# Shaping a minibinder for an anti-sigma factor antagonist

Our target is the anti-sigma factor antagonist from a Solirubrobacterales bacterium.

Target sequence: MKATFACTHFAVRVSGGSDAMIEVSGELDIASVPAFEAAVRRLDLPRRRSAVLDLGRLVFIDATGLHALLDLQAECLDASIALTITPAPRNVQRVFELSGVDRLLDTSAPRRGNTP

Starting binder: SERDEIVLELADEVEEVVEDLERAREIVERMARRVRSPELRRSLEFIAEFIEEALRSGDETPEVREVAAQQVRRAARYIREALQQ

Co-folded model of the target and the binder:
Amino acid sequence: MKATFACTHFAVRVSGGSDAMIEVSGELDIASVPAFEAAVRRLDLPRRRSAVLDLGRLVFIDATGLHALLDLQAECLDASIALTITPAPRNVQRVFELSGVDRLLDTSAPRRGNTP
Amino acid sequence: SERDEIVLELADEVEEVVEDLERAREIVERMARRVRSPELRRSLEFIAEFIEEALRSGDETPEVREVAAQQVRRAARYIREALQQ
Repeated sequence: MKATFACTHFAVRVSGGSDAMIEVSGELDIASVPAFEAAVRRLDLPRRRSAVLDLGRLVFIDATGLHALLDLQAECLDASIALTITPAPRNVQRVFELSGVDRLLDTSAPRRGNTP
Repeated sequence: SERDEIVLELADEVEEVVEDLERAREIVERMARRVRSPELRRSLEFIAEFIEEALRSGDETPEVREVAAQQVRRAARYIREALQQ
């Protein structure tokens, strides 16, 4: 499957089958999080085995955007989906570091299935 | 409204002093107390906390200053877009 969601200064593409890809570009913030959330709903994560969140083209993030990424990670954990998050560009990575979110997002993927 | 005009004036002021992190933090906190949108307030509080941590730790490298400036400029843009509708 493949879909694109966009608004001013933001786009997200979702694709793949059992192994999903979420590619974000531009600014993930108060104005664009609804488009990001719509894309995540379109994926129907419980039907997936794994997901890659590609942050390579992300140029800006605010607190609303950070919460959206943490919500995605929590959803993947709840569904036992292996989530891999690619490195963000340096300025975005610095926001993660100074907010303390980098430790949560350095976890490349939760283990798939079979947790006690 | 008078509240909206104050916030818009603070947005202009903070962009003029974005290189002075202590002043920028103070102005961002004043904006956060006055905006009605919970989402804007959360974004502004995040920026203030980010700057405060940089100041407290002494980590005021050019990289940190540029990240803070980017956050402040974008918040000011959002405020203008939200309040000038």

Every structure and every change in binding that we discuss is a computed prediction, and none has been measured.

## The surface around the target's F60 and L98

We begin with F50->G + Q70->W in the binder, a variant predicted to bind far worse than the starting design, our baseline. Originally F50, on helix 3, rests against the target's L98, while Q70, on helix 4, only grazes the target's F60 and N91. The variant cannot be placed reliably on the target, so we have no new contacts to read. Glycine removes a hydrophobic side chain and tends to loosen a helix, and tryptophan adds bulk; either could be responsible.

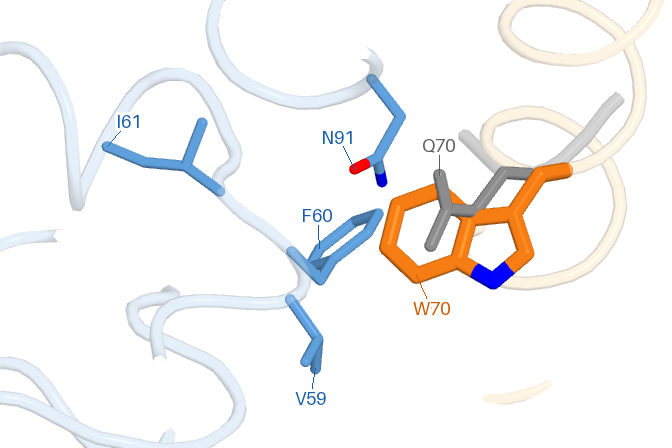
Q70->W laid onto the earlier pose, with the old side chain gray, the new one orange, and the target's V59, F60, I61 and N91 blue. Here and below, any dashes link polar atoms that lie close in one sampled model; a bond that most other predictions lack is treated as absent in the text.

Next, V67->A + Q70->H gives a poorer predicted binder. Both positions lie on helix 4 and make only glancing contact, V67 with the target's N91, R94 and V95, and Q70 with its F60 and N91. Where the variant sits is uncertain. Alanine may retreat too far from the target, but we cannot separate that from the effect of histidine.

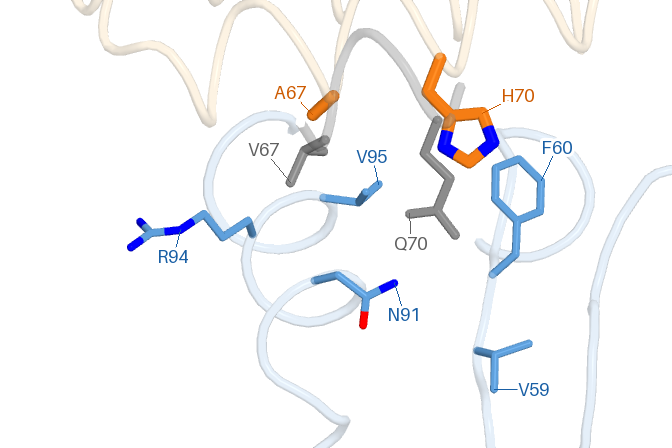
V67->A + Q70->H, with the target's V59, F60, N91, R94 and V95.

## The target's D62 and its neighbors

The calculation strongly disfavors S43->K + D59->N. In the baseline, S43 on helix 3 brushes the target's D62, A63 and T64, and the binder's loop residue D59 brushes the target's R94 and L98. You might expect a lysine to welcome a nearby aspartate, yet no dependable arrangement emerges. Perhaps lysine is too long for the space, or perhaps the negative charge near R94 is missed.

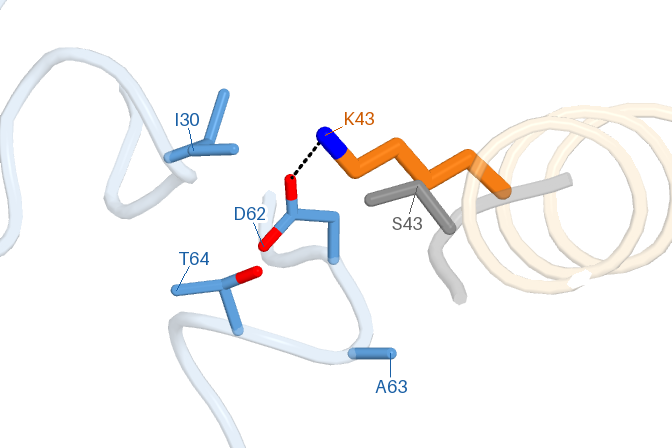
S43->K, with the target's I30, D62, A63 and T64.

On helix 4, Q71->M + R77->H is predicted to destabilize the complex. The binder's Q71 lies against the target's F60 and hydrogen-bonds to the backbone of its I61, while R77 forms a salt bridge with the target's E27. The new contacts are unresolved. Still, a methionine side chain cannot donate a hydrogen bond, and histidine is short and mostly neutral, so lost polar interactions are a reasonable guess.

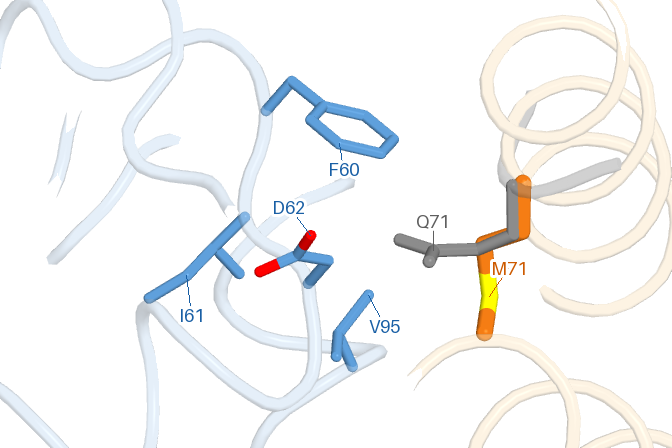
Q71->M laid onto the earlier pose, with the target's F60, I61, D62 and V95.

Now take S43->R + V67->E, which is computed to be highly unfavorable. The original serine lightly touches the target's D62, A63 and T64, and the valine its N91, R94 and V95. With both replaced, the model finds no convincing way to seat the binder. Arginine may crowd its site, and glutamate may bring a charge too near the hydrophobic V95. The starting design remains our baseline.

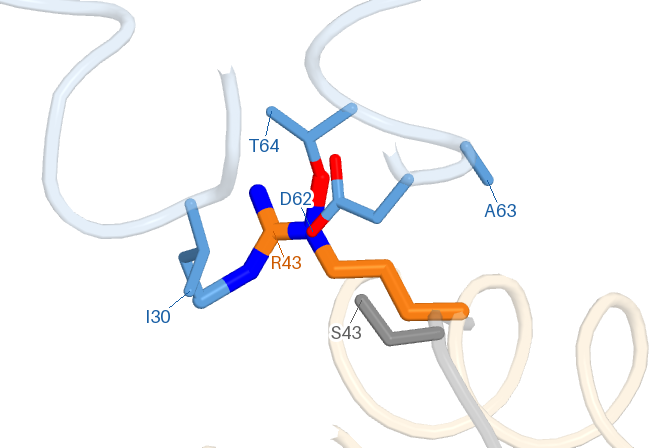
S43->R, with the target's I30, D62, A63 and T64.

## The target's loop from E27 to I30

With E39->D alone, predicted binding is essentially unchanged. The glutamate on helix 3 leans on the target's I30, and the shorter aspartate does the same. Neither acid is a natural partner for isoleucine, so trading one for the other plausibly matters little. We keep E39.

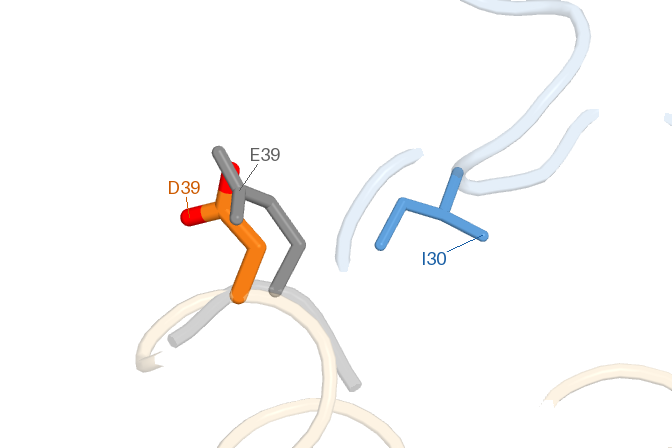
E39->D, with the target's I30.

The pair E39->D + R74->M also comes out about level in the calculation. Here D39 only skims the target's I30. On helix 4, R74 has a salt bridge to the target's E27 and lies along its F60; methionine gives up the bridge and keeps the contact with the ring. That suggests this salt bridge is dispensable here, at least when a long side chain still covers F60. The baseline stays.

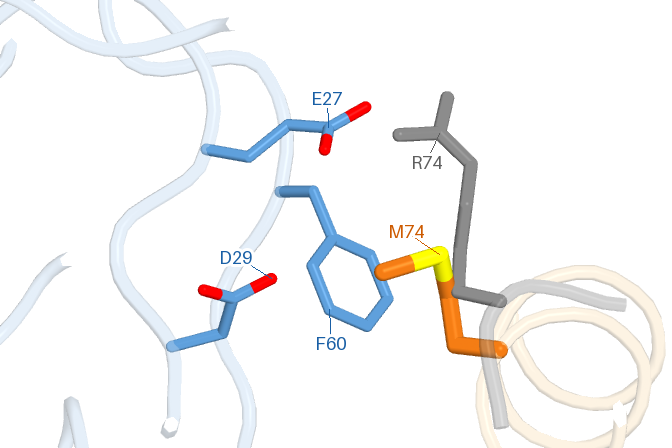
R74->M, with the target's E27, D29 and F60.

Staying on helix 4, R74->L + R77->Y is predicted to bind worse. Both arginines pair with the target's E27 in the baseline, and R74 also covers its F60. The variant's placement is too uncertain to interpret. Possibly E27 can spare one positive partner but not both, though the shape of leucine or tyrosine could also be the trouble.

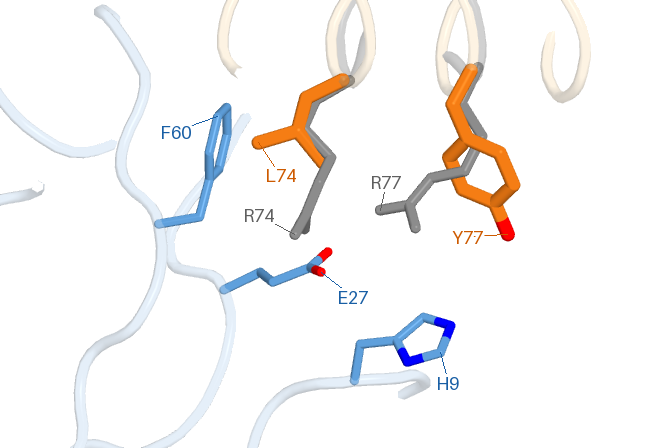
R74->L + R77->Y laid onto the earlier pose, with the target's H9, E27 and F60.

## The face of the binder's helix 3

The single replacement S43->N is predicted to bind far better. Where serine hardly reaches the target's D62, A63 and T64, asparagine settles against D62 and hydrogen-bonds to both D62 and T64. Because nothing else changes, we can credit this residue. Its amide reaches a little farther than serine's hydroxyl and can both donate and accept hydrogen bonds, which seems to suit this polar spot. This variant becomes the baseline.

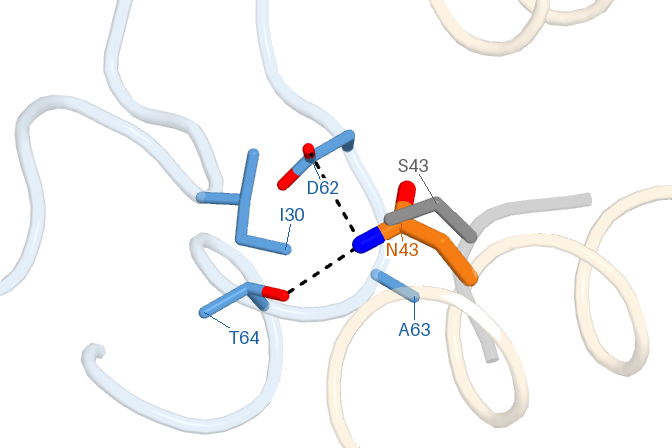
S43->N, with the target's I30, D62, A63 and T64.

From there, F46->M + F50->A is a much poorer predicted binder. The binder's F46 nestles among the target's A63, L66 and S99, and F50 covers its L98. Without the rings, the calculation yields no trustworthy complex. Lost hydrophobic packing is the likely cause, although we cannot say how much belongs to each position.

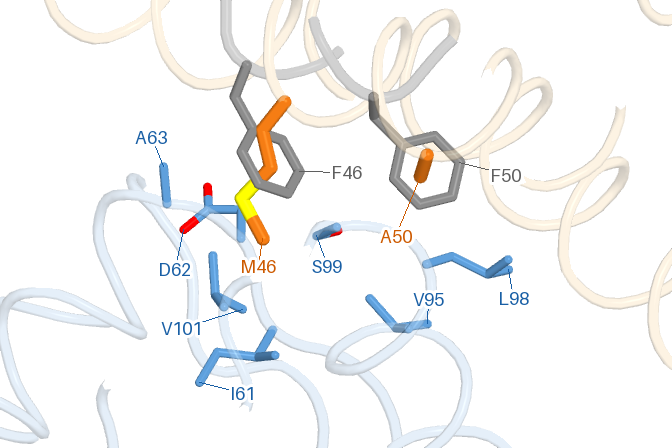
F46->M + F50->A, with target residues including A63, V95, L98 and S99.

The variant E39->L + N43->A is predicted to destabilize the complex severely. Beforehand, E39 rests on the target's I30 and N43 hydrogen-bonds to its D62 and T64; afterwards, the binder's position is unclear. Alanine's side chain cannot make those bonds, which makes it the natural suspect, but this pair does not tell us what leucine does on its own.

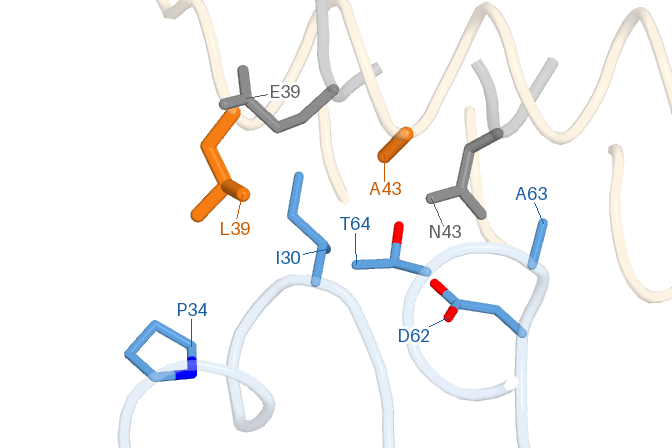
E39->L + N43->A, with the target's I30, P34, D62, A63 and T64.

Then comes E39->L + R42->D, and the calculation favors it. L39 keeps the contact with the target's I30, now hydrophobic against hydrophobic. R42, which in this baseline merely grazes the target's A63, gives way to an aspartate that hydrogen-bonds to its H67. Either replacement could supply the gain. There are losses too: the binder's L40 comes off the target's I30, Q70 comes off the target's F60, and N43 drops its hydrogen bond to the target's D62. We carry both replacements forward.

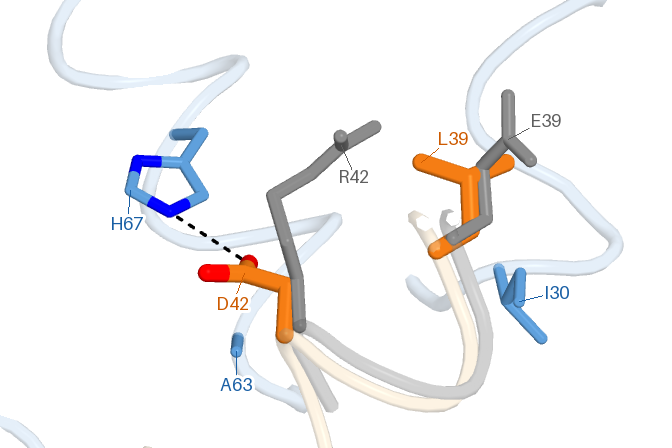
E39->L + R42->D, with the target's I30, A63 and H67.

With D42->E + N43->S, the design is predicted to bind much worse. The binder's D42 hydrogen-bonds to the target's H67, whereas the longer glutamate scarcely touches it. N43 sits against the target's D62 and bonds to T64 and the backbone of A63, whereas serine only brushes these residues and I30. The binder's L40 regains its contact with the target's I30, evidently without making up the difference. Both replacements look conservative, so the precise reach of these polar groups probably matters.

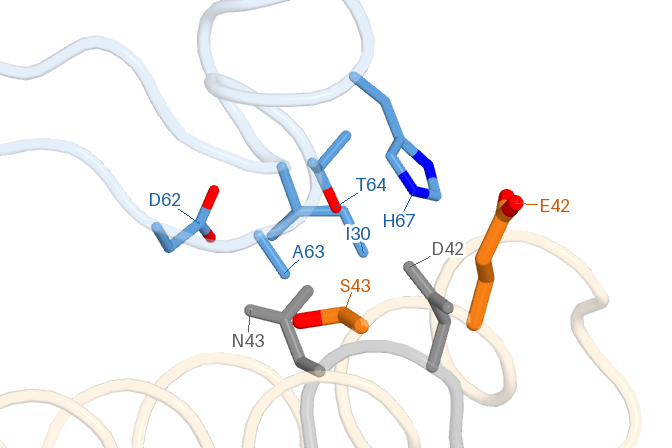
D42->E + N43->S, with the target's I30, D62, A63, T64 and H67.

## The binder's helix 4 and its surroundings

The variant V18->A + Q70->R is a better predicted binder. Position 18 lies in a binder loop and has no persistent contact with the target as either residue. At position 70, glutamine's faint touch on the target's F60 and N91 is exchanged for an arginine hydrogen bond to the backbone of the target's V59. A long donor reaching a backbone carbonyl is the more visible explanation, though an indirect effect of A18 remains possible. Both join the baseline.

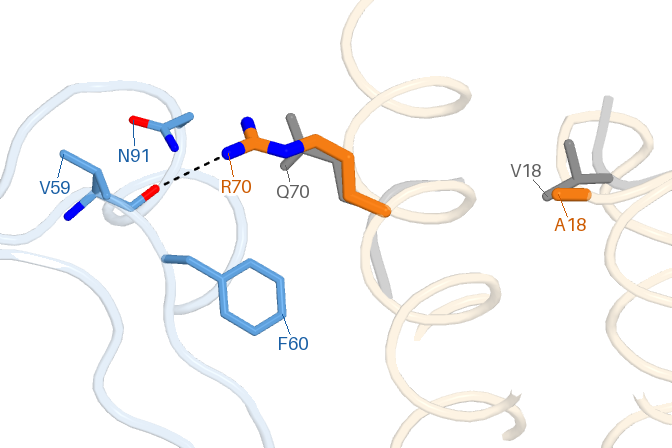
V18->A + Q70->R, with the target's V59, F60 and N91.

One position along, Q71->R is strongly disfavored by the calculation. Glutamine here lies on the target's F60 and hydrogen-bonds to the backbone of I61, and with arginine no reliable binding geometry is found. Arginine can donate hydrogen bonds too, so we infer that its size or charge is unsuited to a site that fits a neutral amide. Q71 stays.

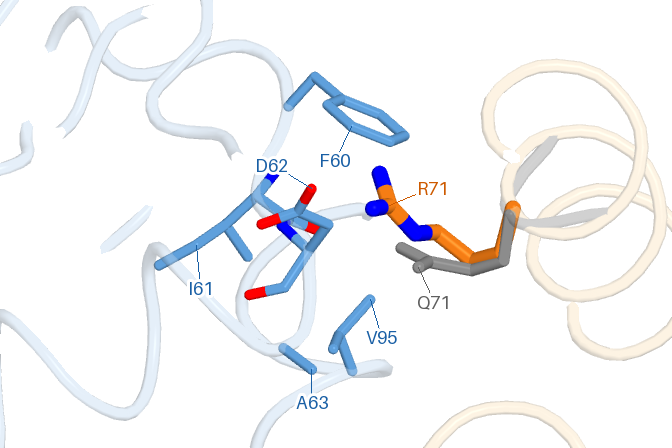
Q71->R laid onto the earlier pose, with the target's F60, I61, D62, A63 and V95.

Changing both helices, F50->L + V67->L is predicted to stabilize the complex. In this baseline F50 contacts the target's V95 and L98, and the smaller leucine retains L98. At binder position 67, valine only skirts the target's N91, R94 and V95, while leucine presses against L98. The binder's E63 loses its packing against the target's R94. The leucines may fit around L98 better as a pair, but neither is tested alone. We adopt both.

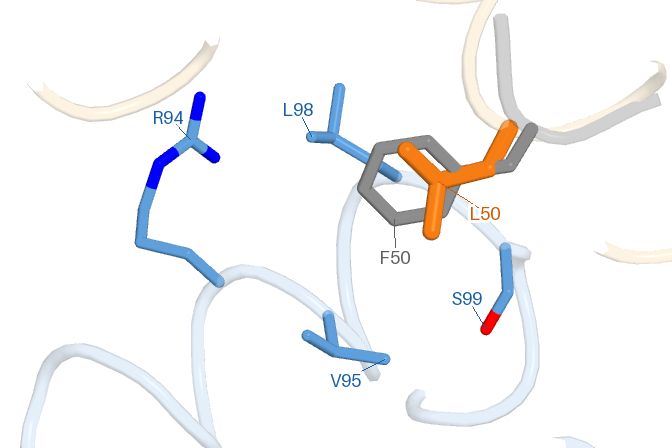
F50->L, with the target's R94, V95, L98 and S99.

## The edge near the target's I30 and a binder loop

The pair L39->R + Y78->R is computed to be unfavorable. Binder position 39 stays against the target's I30 with either side chain. Y78, on helix 4, hydrogen-bonds to the target's D29 and D62 and lies over D29 and I30; arginine keeps I30 and forms a salt bridge with D29, but has no link to D62. The binder's N43 also shifts, trading its hydrogen bond to D62 for packing there and a bond to the target's A63 backbone. The new salt bridge apparently does not repay the loss of the tyrosine, the leucine or both, and the baseline stands.

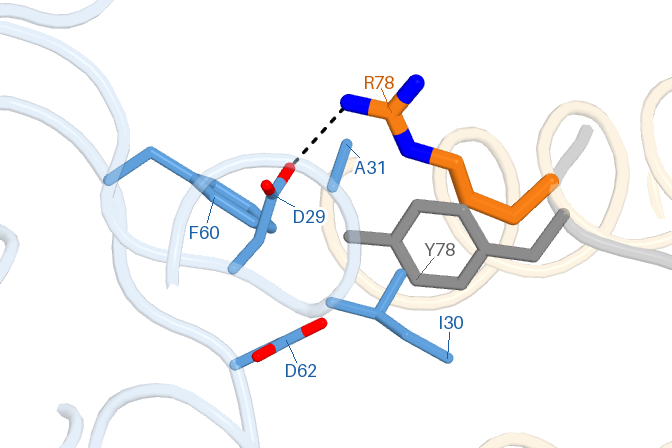
Y78->R, with the target's D29, I30, A31, F60 and D62.

In a binder loop, S37->D makes no appreciable difference to predicted binding. Neither serine nor aspartate holds a lasting contact with the target. Elsewhere, the binder's N43 gains a hydrogen bond to the target's T64, and the contacts do not explain why that brings no benefit. We keep S37.

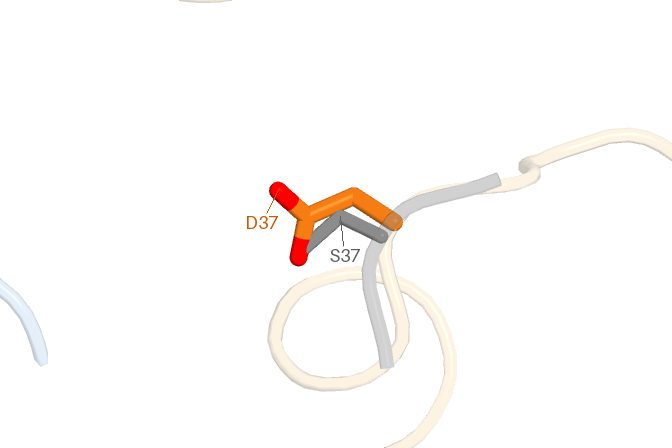
S37->D, with no target residue near enough to be drawn.

## What this target wants from a binder

The best design overall carries V18->A + E39->L + R42->D + S43->N + F50->L + V67->L + Q70->R. It is predicted to bind far better than the starting design, and its interface is modelled with confidence.

Final binder: SERDEIVLELADEVEEVAEDLERAREIVERMARRVRSPLLRDNLEFIAELIEEALRSGDETPEVRELAARQVRRAARYIREALQQ

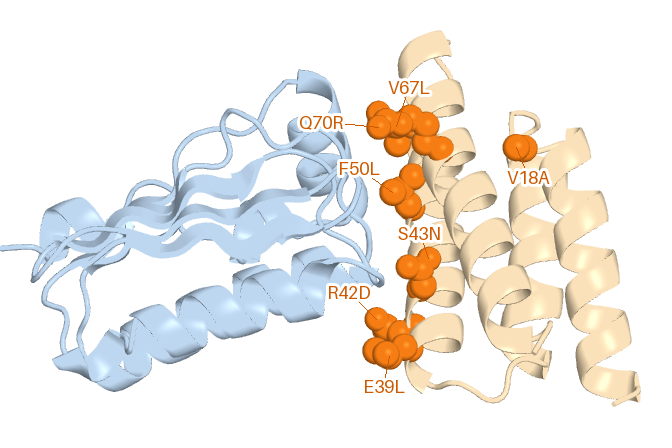
The whole final complex, with the target pale blue, the binder pale orange, and side chains that differ from the start as orange spheres.

The predictions favor short polar side chains on helix 3. The clearest case is asparagine at binder position 43, facing the target's D62 and T64, which gives a large predicted gain by itself. Its partners shift between designs, and in the final one it bonds to D62. Beside it, D42 bonds to the target's H67, though its contribution is never isolated.

They also favor hydrophobic cover for the target's hydrophobic surface. The binder's F46 sits among the target's A63, L66, V95 and S99, and its L39 meets the target's I30. The binder's L50, V64 and L67, together with E53, surround the target's L98. At the rim, the binder's D59 and E63 form salt bridges with the target's R94 and R90, respectively.

On helix 4, the favored side chains combine packing with polar bonds. R70 and Q71 lie on the target's F60 while bonding to the backbone of its V59 and I61, respectively, and Y78 covers the target's I30 while linking its D29 and D62. R74 pairs with the target's E27 and D29, although methionine, which keeps the F60 contact, is tolerated in an early variant.

As for what to avoid, the predictions argue directly against arginine at binder position 71. From paired replacements, where blame is less certain, they also disfavor long basic or very small residues at 43, glycine or alanine at 50, alanine or glutamate at 67, and removing the arginines at 74 and 77 together. Across this surface, they seem to favor a side chain whose length and shape fit the site over one that merely offers a complementary charge.